# Designing a minibinder against a DUF5634 family protein

A glutamine sits on a helix of the target, a DUF5634 family protein from Bacillales, placing a polar amide among hydrophobic side chains beside a β-strand.

Target sequence: MEFQSREEVIRDLQKQMPSIMDEFDVEEIGVYEEEGEGNHYYMGYTVRKNGHVYMINTPYVKNDKKELTQAEETWTIQEEEGESKGYRSLNEVFQKINEKTLH

Starting 67-residue minibinder: MRLPEGGLILPPDGRDIDVIRKDMTLEEALREAEELREEARREGLERYVSSLETVIEIKRRMIRRAQ

In silico complex, binder last:
């Protein structure tokens, strides 16, 4: 289990933003964060693709120094109609998002 | 609806702390991050202010390197 500062997590997420935008052809992308209950924390991305907005996040836990480590190595997609969990990569996330936009 | 740890329905309290769009310049992205910081500050959301200060510093360094 490896803990990172919040700043390190932010930097890592920021580094991937241009690649995600280009590879998955999204119109707009933001780094997203939200504090959960207890020592849980959620970070990831908000993306706009084909006019729809998705939140793509993963859970972290904080230690008593407020450093973060991933609680799970999976992504959750959240949208207006609900959420789906268990995606093991951004490729899986965007495969699912693409399925939704094709229908 | 936001369900991080147990299905409590709340207004979204999560925030974007860095936003980019196609064809946005680094200077434009910095300006948007600064606006987000002031908004978070007005709402008293110090954690998000801290995160946005990190984002802003990173963008300022990127702009200096591009010059």
């Amino acid at each position: 289990m490896e803990f990172q500062s919040r700043e390190e997590v932010i930097r890592d997420l920021q580094k991937q933003m241009p690649s995600i935008m280009d590879e998955f052809d999204v119109e707009e992308i933001g780094v997203y964060e939200e504090e959960g209950e207890g020592n849980h924390y959620y970070m990831g991305y908000t993306v706009r693709k084909n006019g729809h907005v998705y939140m793509i996040n993963t859970p972290y836990v904080k230690n008593d120094k407020k450093e973060l480590t991933q609680a799970e190595e999976t992504w959750t997609i959240q949208e207006e109609e609900g959420e789906s969990k268990g995606y093991r990569s951004l490729n899986e996330v965007f495969q699912k998002i693409n399925e939704k936009t094709l229908h | 609806m936001r369900l991080p740890e147990g299905g409590l329905i709340l207004p979204p309290d999560g925030r974007d702390i860095d936003v980019i769009r196609k064809d946005m310049t680094l200077e434009e992205a910095l300006r948007e991050a600064e606006e987000l910081r002031e908004e978070a500050r007005r709402e008293g959301l110090e954690r998000y202010v801290s995160s946005l200060e990190t984002v802003i510093e990173i963008k300022r360094r990127m702009i200096r390197r591009a010059q």

That glutamine is target Q14. Target residues are labelled as such throughout, and all others belong to the binder. Each design was made from and compared with the baseline, the best design up to that point. All structures and effects on binding were computed, not measured, and may be mistaken.

1. D16->L/D18->S/I58->E removed two acids from the binder's strand and added one to its second helix. The starting design had no reliable placement from which to read contacts. Predicted affinity increased greatly, and this became the baseline. S18 hydrogen-bonded to target Q14 and paired its backbone with target V31, L16 rested on target G30, and E58 grazed target Q14. Shedding charge may have eased pairing with the acidic target strand, though no replacement was tested alone.

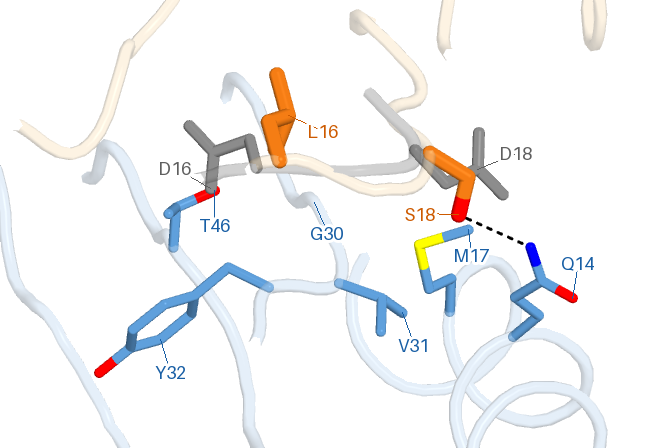
D18->S and D16->L, with old side chains in gray, new ones in orange, and target residues including Q14, G30 and V31 in blue. The close-ups each come from a single predicted structure, whose polar contacts are dashed; only those that persist from model to model count as bonds in the text.

2. I9->F/P11->A/I17->R altered the loop before the strand and the strand itself. I9 had touched target E28, T46 and V53, P11 target Y32 and M55, and I17 target I10 and V31. The design scored far below the baseline, with no dependable binding mode. Arginine probably suited the hydrophobic surroundings of position 17 poorly, although the loop changes may have contributed.

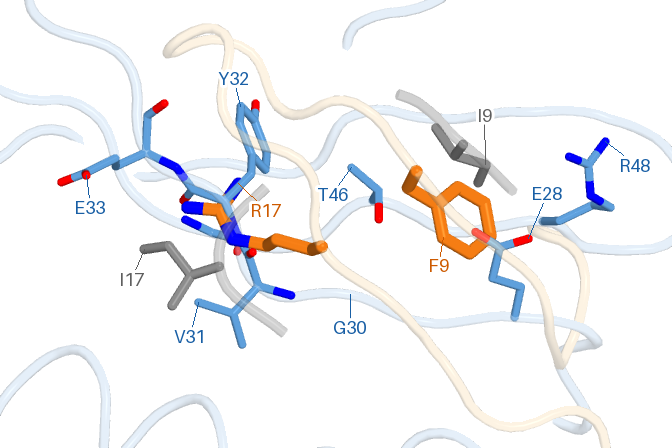
I9->F and I17->R laid onto the earlier pose, near target E28, V31, Y32 and T46.

3. In R15->Q/K22->E/E58->K, R15 had paired its backbone with target E33, K22, just past the strand, had formed a salt bridge with target D25, and E58 had grazed target Q14. The set was predicted to be strongly deleterious. No convincing complex emerged, perhaps because E22 would face the like charges of target D25 and E27.

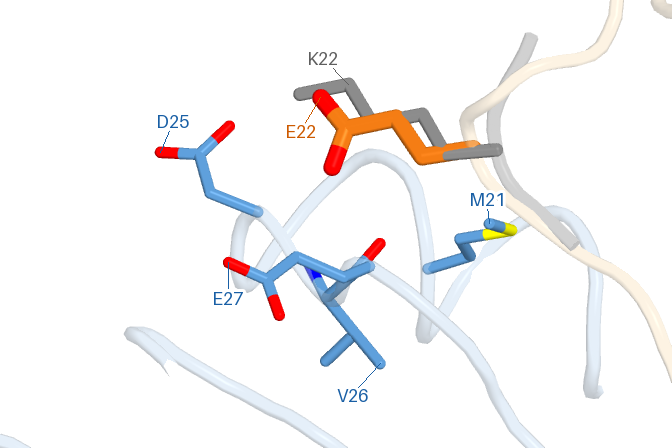
K22->E beside target M21, D25 and E27.

4. L8->Q/S18->Y replaced a loop leucine that skimmed target E28 and R48, and the serine bonded to target Q14. Predicted affinity decreased sharply, and the binder's placement became uncertain. Tyrosine may have been too bulky for the space beside the target helix.

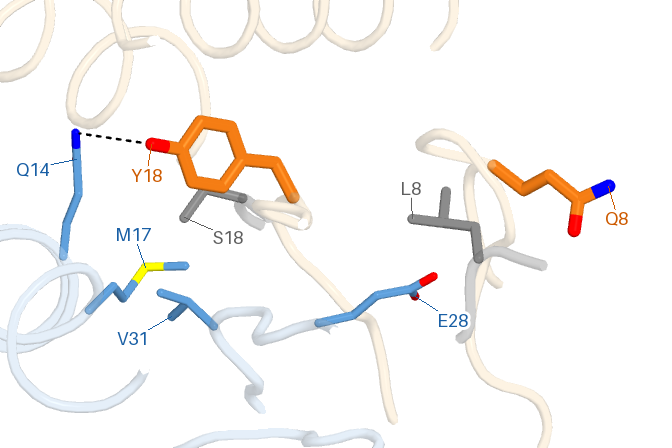
S18->Y and L8->Q with target Q14, M17, E28 and V31.

5. L8->R/S18->V/R21->K changed the same two positions plus the strand arginine that formed a salt bridge with target E28. This was expected to hurt badly, and it gave no reliable pose. Lysine retained the charge, whereas valine lacked serine's hydroxyl, making position 18 a plausible contributor.

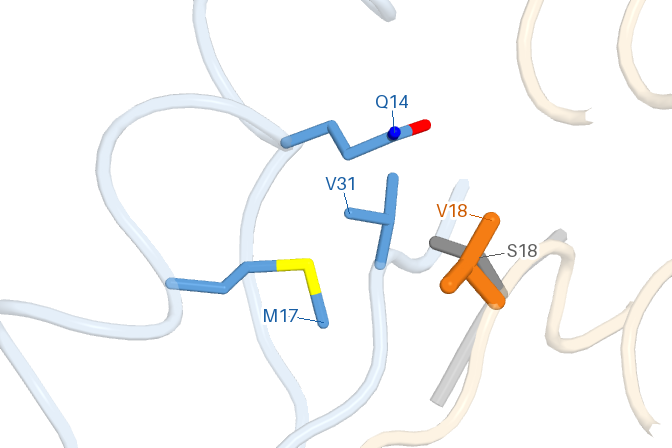
S18->V with target Q14, M17 and V31.

6. R15->S/S18->P involved strand residues whose backbones paired with target E33 and V31, respectively. The pair scored far below the baseline and could not be placed with confidence. Proline has no backbone amide hydrogen, so it probably interrupted the strand pairing.

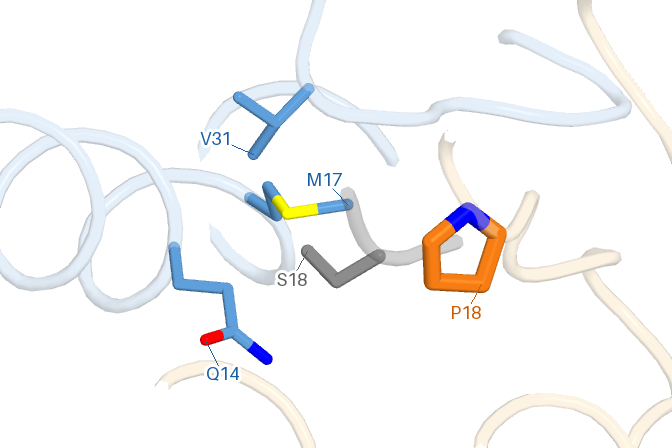
S18->P beside target Q14, M17 and V31.

7. G7->R/L8->V/S18->V replaced a loop glycine whose backbone bonded to target R48, its lightly engaged neighbour, and the serine at target Q14. A large decrease in predicted affinity followed, with no settled pose. Repulsion between R7 and target R48, or loss of the serine hydroxyl, could have been responsible.

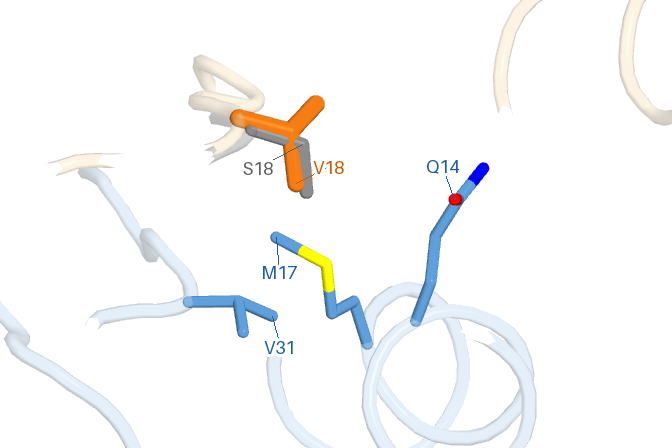
S18->V near target Q14, M17 and V31.

8. For G6->Y/I17->K/R21->Y, loop residue G6 had brushed target R48, I17 had lain against target I10 and V31, and R21 had paired with target E28. The combination was predicted to be highly deleterious and yielded no trustworthy complex. Likely costs included a charge at a hydrophobic position and a forfeited salt bridge.

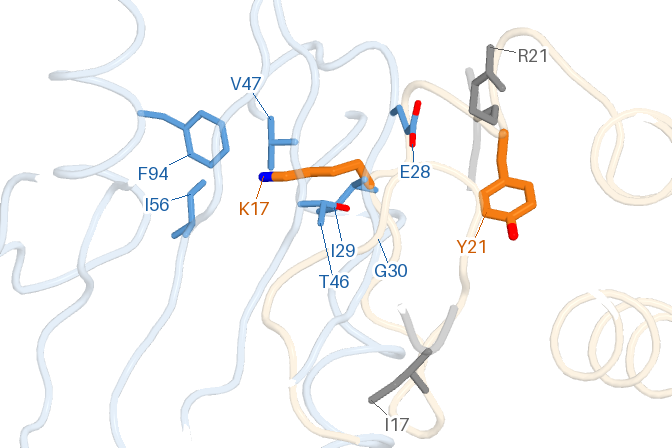
I17->K and R21->Y laid onto the earlier pose, with target E28, I29, G30 and T46.

9. R15->E/L16->F reversed a positive charge near target R6 and enlarged the side chain over target G30. Predicted affinity decreased. E15 kept the backbone bond to target E33 and F16 reached target T46, but I9 lost its contacts with target E28 and T46. The ring may have crowded the loop, outweighing any relief from repulsion.

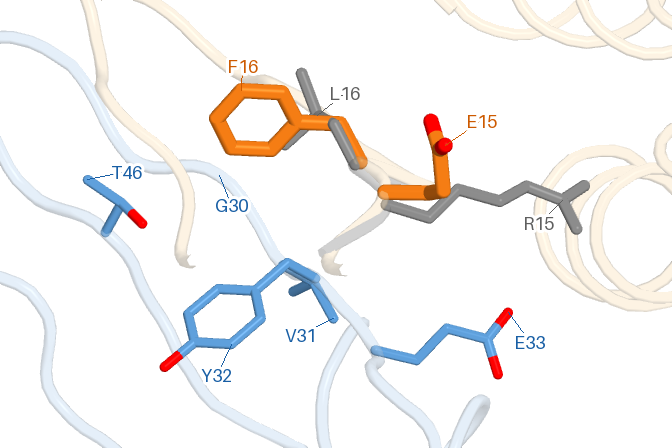
L16->F and R15->E with target G30, Y32, E33 and T46.

10. I9->R/L16->D put charges where I9 had touched target E28, T46 and V53, and L16 had covered target G30. The design scored below the baseline, and its pose shifted. D16 hydrogen-bonded to target T46, R9 found no lasting partner, and P11 and I17 left target Y32. This face of the sheet seemed to prefer nonpolar partners.

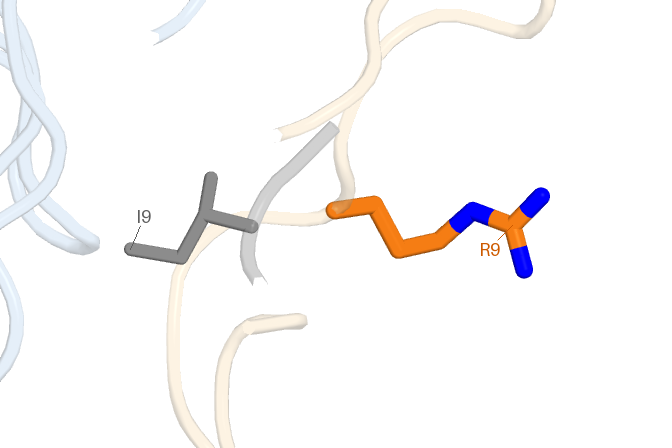
I9->R with the old binder laid onto the new pose and no target residue near enough to draw.

11. I17->V/S18->I shortened the side chain against target I10 and V31 and enlarged the one bonded to target Q14. These replacements were expected to hurt greatly, and no clear binding mode remained. Looser packing at 17 and a branched, nonpolar group at 18 were both possible causes.

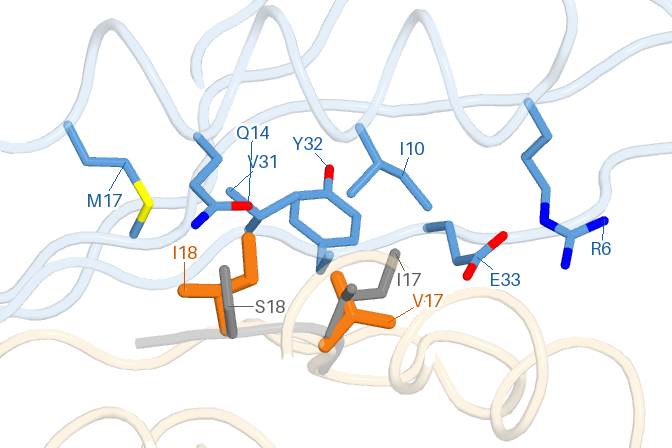
I17->V and S18->I among target I10, Q14, M17 and V31.

12. I17->L/I20->L moved the branch point in two strand side chains. I17 had contacted target I10 and V31 through E33, and I20 target M17, P18 and M21. The pair was predicted to be strongly beneficial and became the baseline. Both leucines kept those partners, while G6 gained a backbone bond to target R48 and L8 took over from I9 in packing against target E28 and T46. Leucine's shape may have seated the strand better, but the contacts did not reveal which replacement mattered.

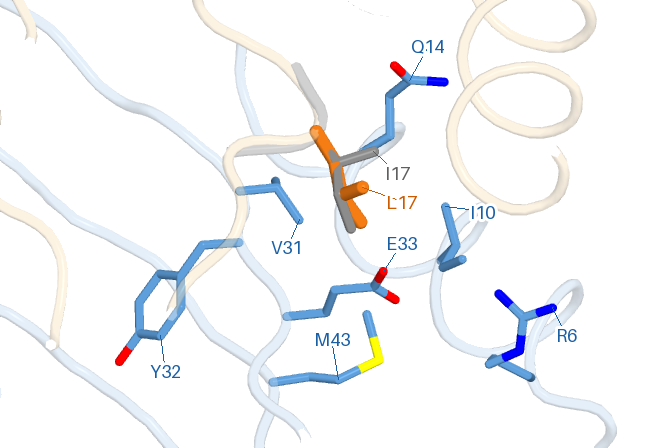
I17->L among target I10, V31, Y32 and E33.

13. L16->P/S18->V replaced a leucine now only skimming target G30 through Y32, and the serine touching target Q14 and M17. Predicted affinity decreased steeply, leaving no credible pose. Proline may have distorted the strand, and valine could not supply serine's side-chain hydrogen bond.

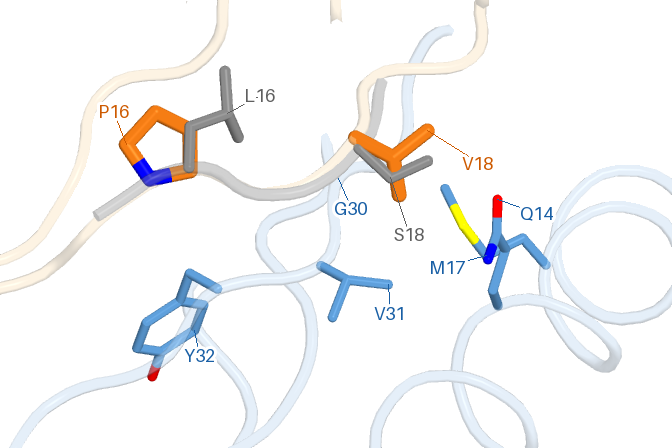
S18->V and L16->P with target Q14, M17, G30 and V31.

14. In L17->E/E58->D/K59->E, L17 had nestled against target I10 and V31, while on the second helix E58 had met target R11, Q14 and K15, and K59 target Q14. The result scored far below the baseline. E17 formed a salt bridge with target R6 but sat near the acidic target E33, and both helix positions disengaged. The new bridge apparently could not offset a partly buried charge and lost helix and loop contacts.

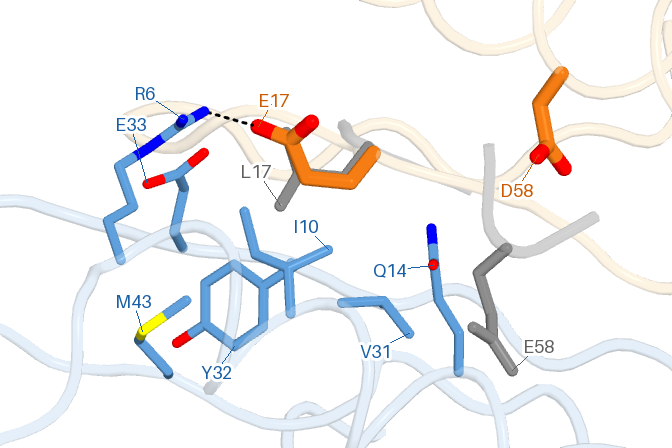
L17->E and E58->D with target R6, I10, Q14 and E33.

15. L20->H/R61->K changed the leucine on target M17, P18 and M21 and a helix arginine near target R11. The effect was predicted to be about neutral, so the baseline stayed. H20 retained target M17 and the backbone bond to target I29, while K61 made no persistent contact. Either position 20 tolerated reduced packing, or less repulsion at 61 compensated.

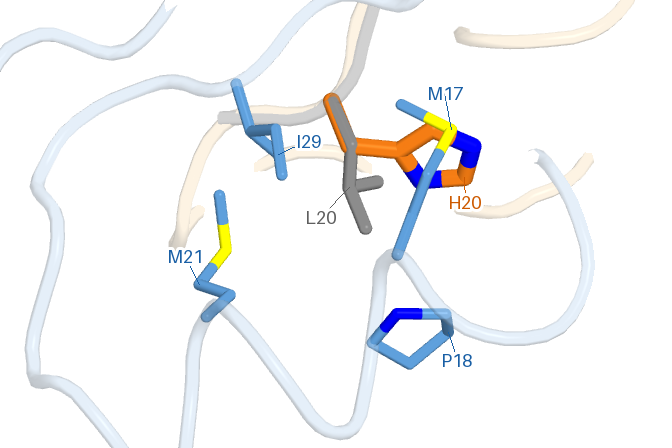
L20->H beside target M17, P18, M21 and I29.

16. P11->I/R15->H/L20->W replaced the proline on target Y32, E34 and M55, the arginine paired with target E33, and the leucine by target M17 and M21. This was expected to hurt considerably. W20 and H15 kept their predecessors' partners, but I11 held only target M55, and R47 lost its salt bridge to target E33. A reshaped loop or tryptophan's bulk may have disturbed the wider interface.

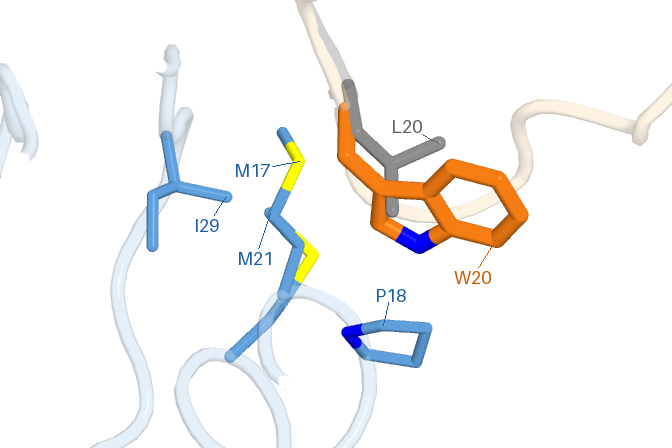
L20->W with target M17, P18, M21 and I29.

17. L8->R/S18->I changed a leucine now lying against target E28 and T46 through R48, and the serine bonded to target Q14. Predicted affinity decreased greatly. I18 kept its backbone pairing without the bond to target Q14, R8 merely brushed target E79, E80 and G82, and the loop lost backbone bonds to target T46 and R48. Arginine may have dislodged the loop, compounding the loss at 18.

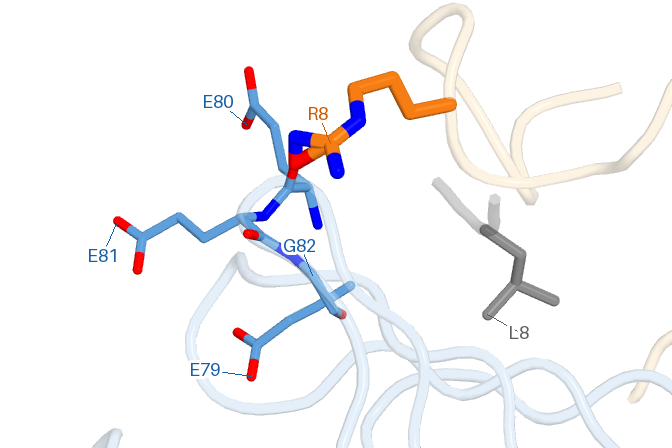
L8->R with the old binder laid onto the new pose, near target E79 through G82.

18. In D13->Y/G14->V/L20->F, the loop residues D13 and G14 had been near target E34, and L20 had spanned target M17, P18 and M21. The trio was predicted to be severely deleterious. F20 packed only against target M21, V14 met target Y32, Y13 made scant contact, and loop bonds to target T46 and R48 disappeared. Losing glycine may have strained the turn, or the ring may have fitted poorly.

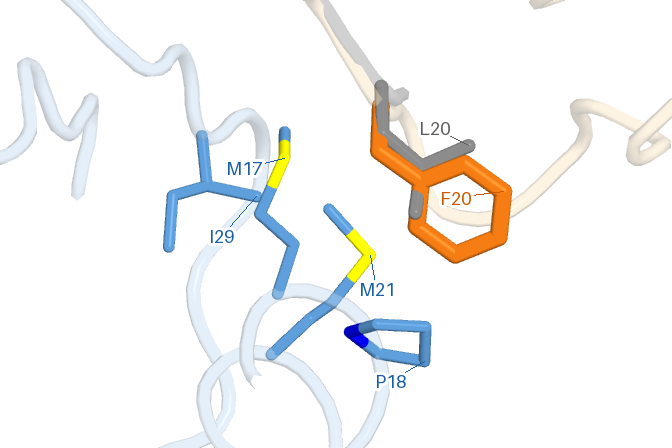
L20->F near target M17, P18, M21 and I29.

19. S50->K/M62->A altered second-helix residues at the rim, where S50 had grazed target R6 and E7, and M62 target P18. The design scored about level with the baseline and was not carried forward. Neither new side chain made a lasting contact, suggesting that these positions contributed little.

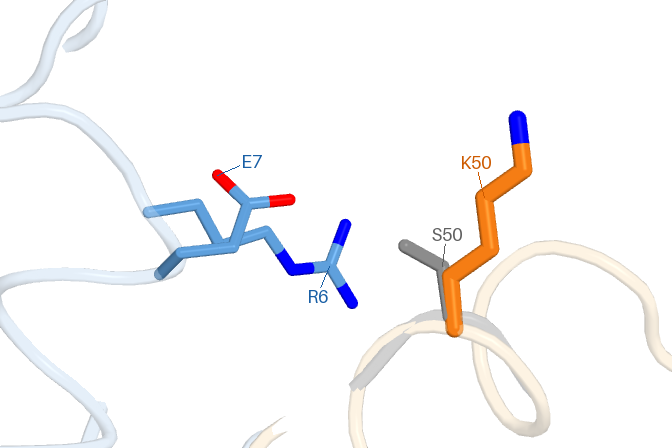
S50->K beside target R6 and E7.

The best overall was design 12, carrying D16->L/I17->L/D18->S/I20->L/I58->E. It had a confidently modelled interface and a predicted affinity far above that of the start.

Final sequence: MRLPEGGLILPPDGRLLSVLRKDMTLEEALREAEELREEARREGLERYVSSLETVIEEKRRMIRRAQ

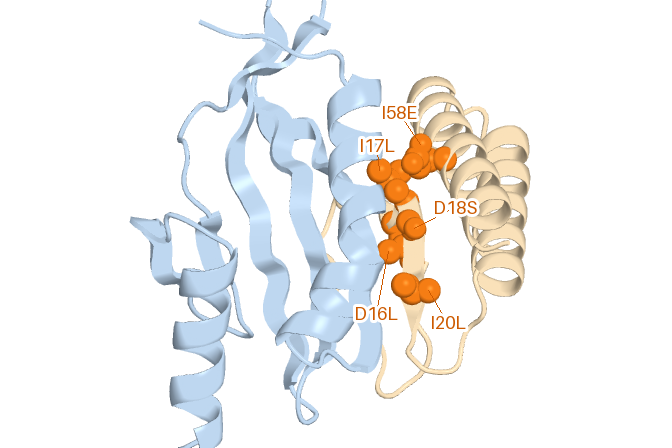
The final complex, with the target in pale blue, the binder in pale orange, and side chains that differ from the start as orange spheres.

The predictions favored a binder strand whose backbone paired with target E27, I29, V31 and E33. Along it, they favored leucine at 17 against target I10 and V31, a small hydrogen-bonding serine at 18 for target Q14, and a medium-sized residue such as leucine at 20 for target M17 and M21. Positive residues at 21 and 22 complemented target E28 and D25. Nonpolar residues at 8, 9, 11 and 16 lay over the target sheet, while the second helix brought R47 to target E33 and E35, and E58 and K59 to target Q14.

The predictions disfavored designs with proline in the strand, charges at 8, 9, 16 or 17, branched or bulky residues at 18, large aromatics at 20, or an acid at 22. Because replacements always came in groups, each of these preferences remained an inference.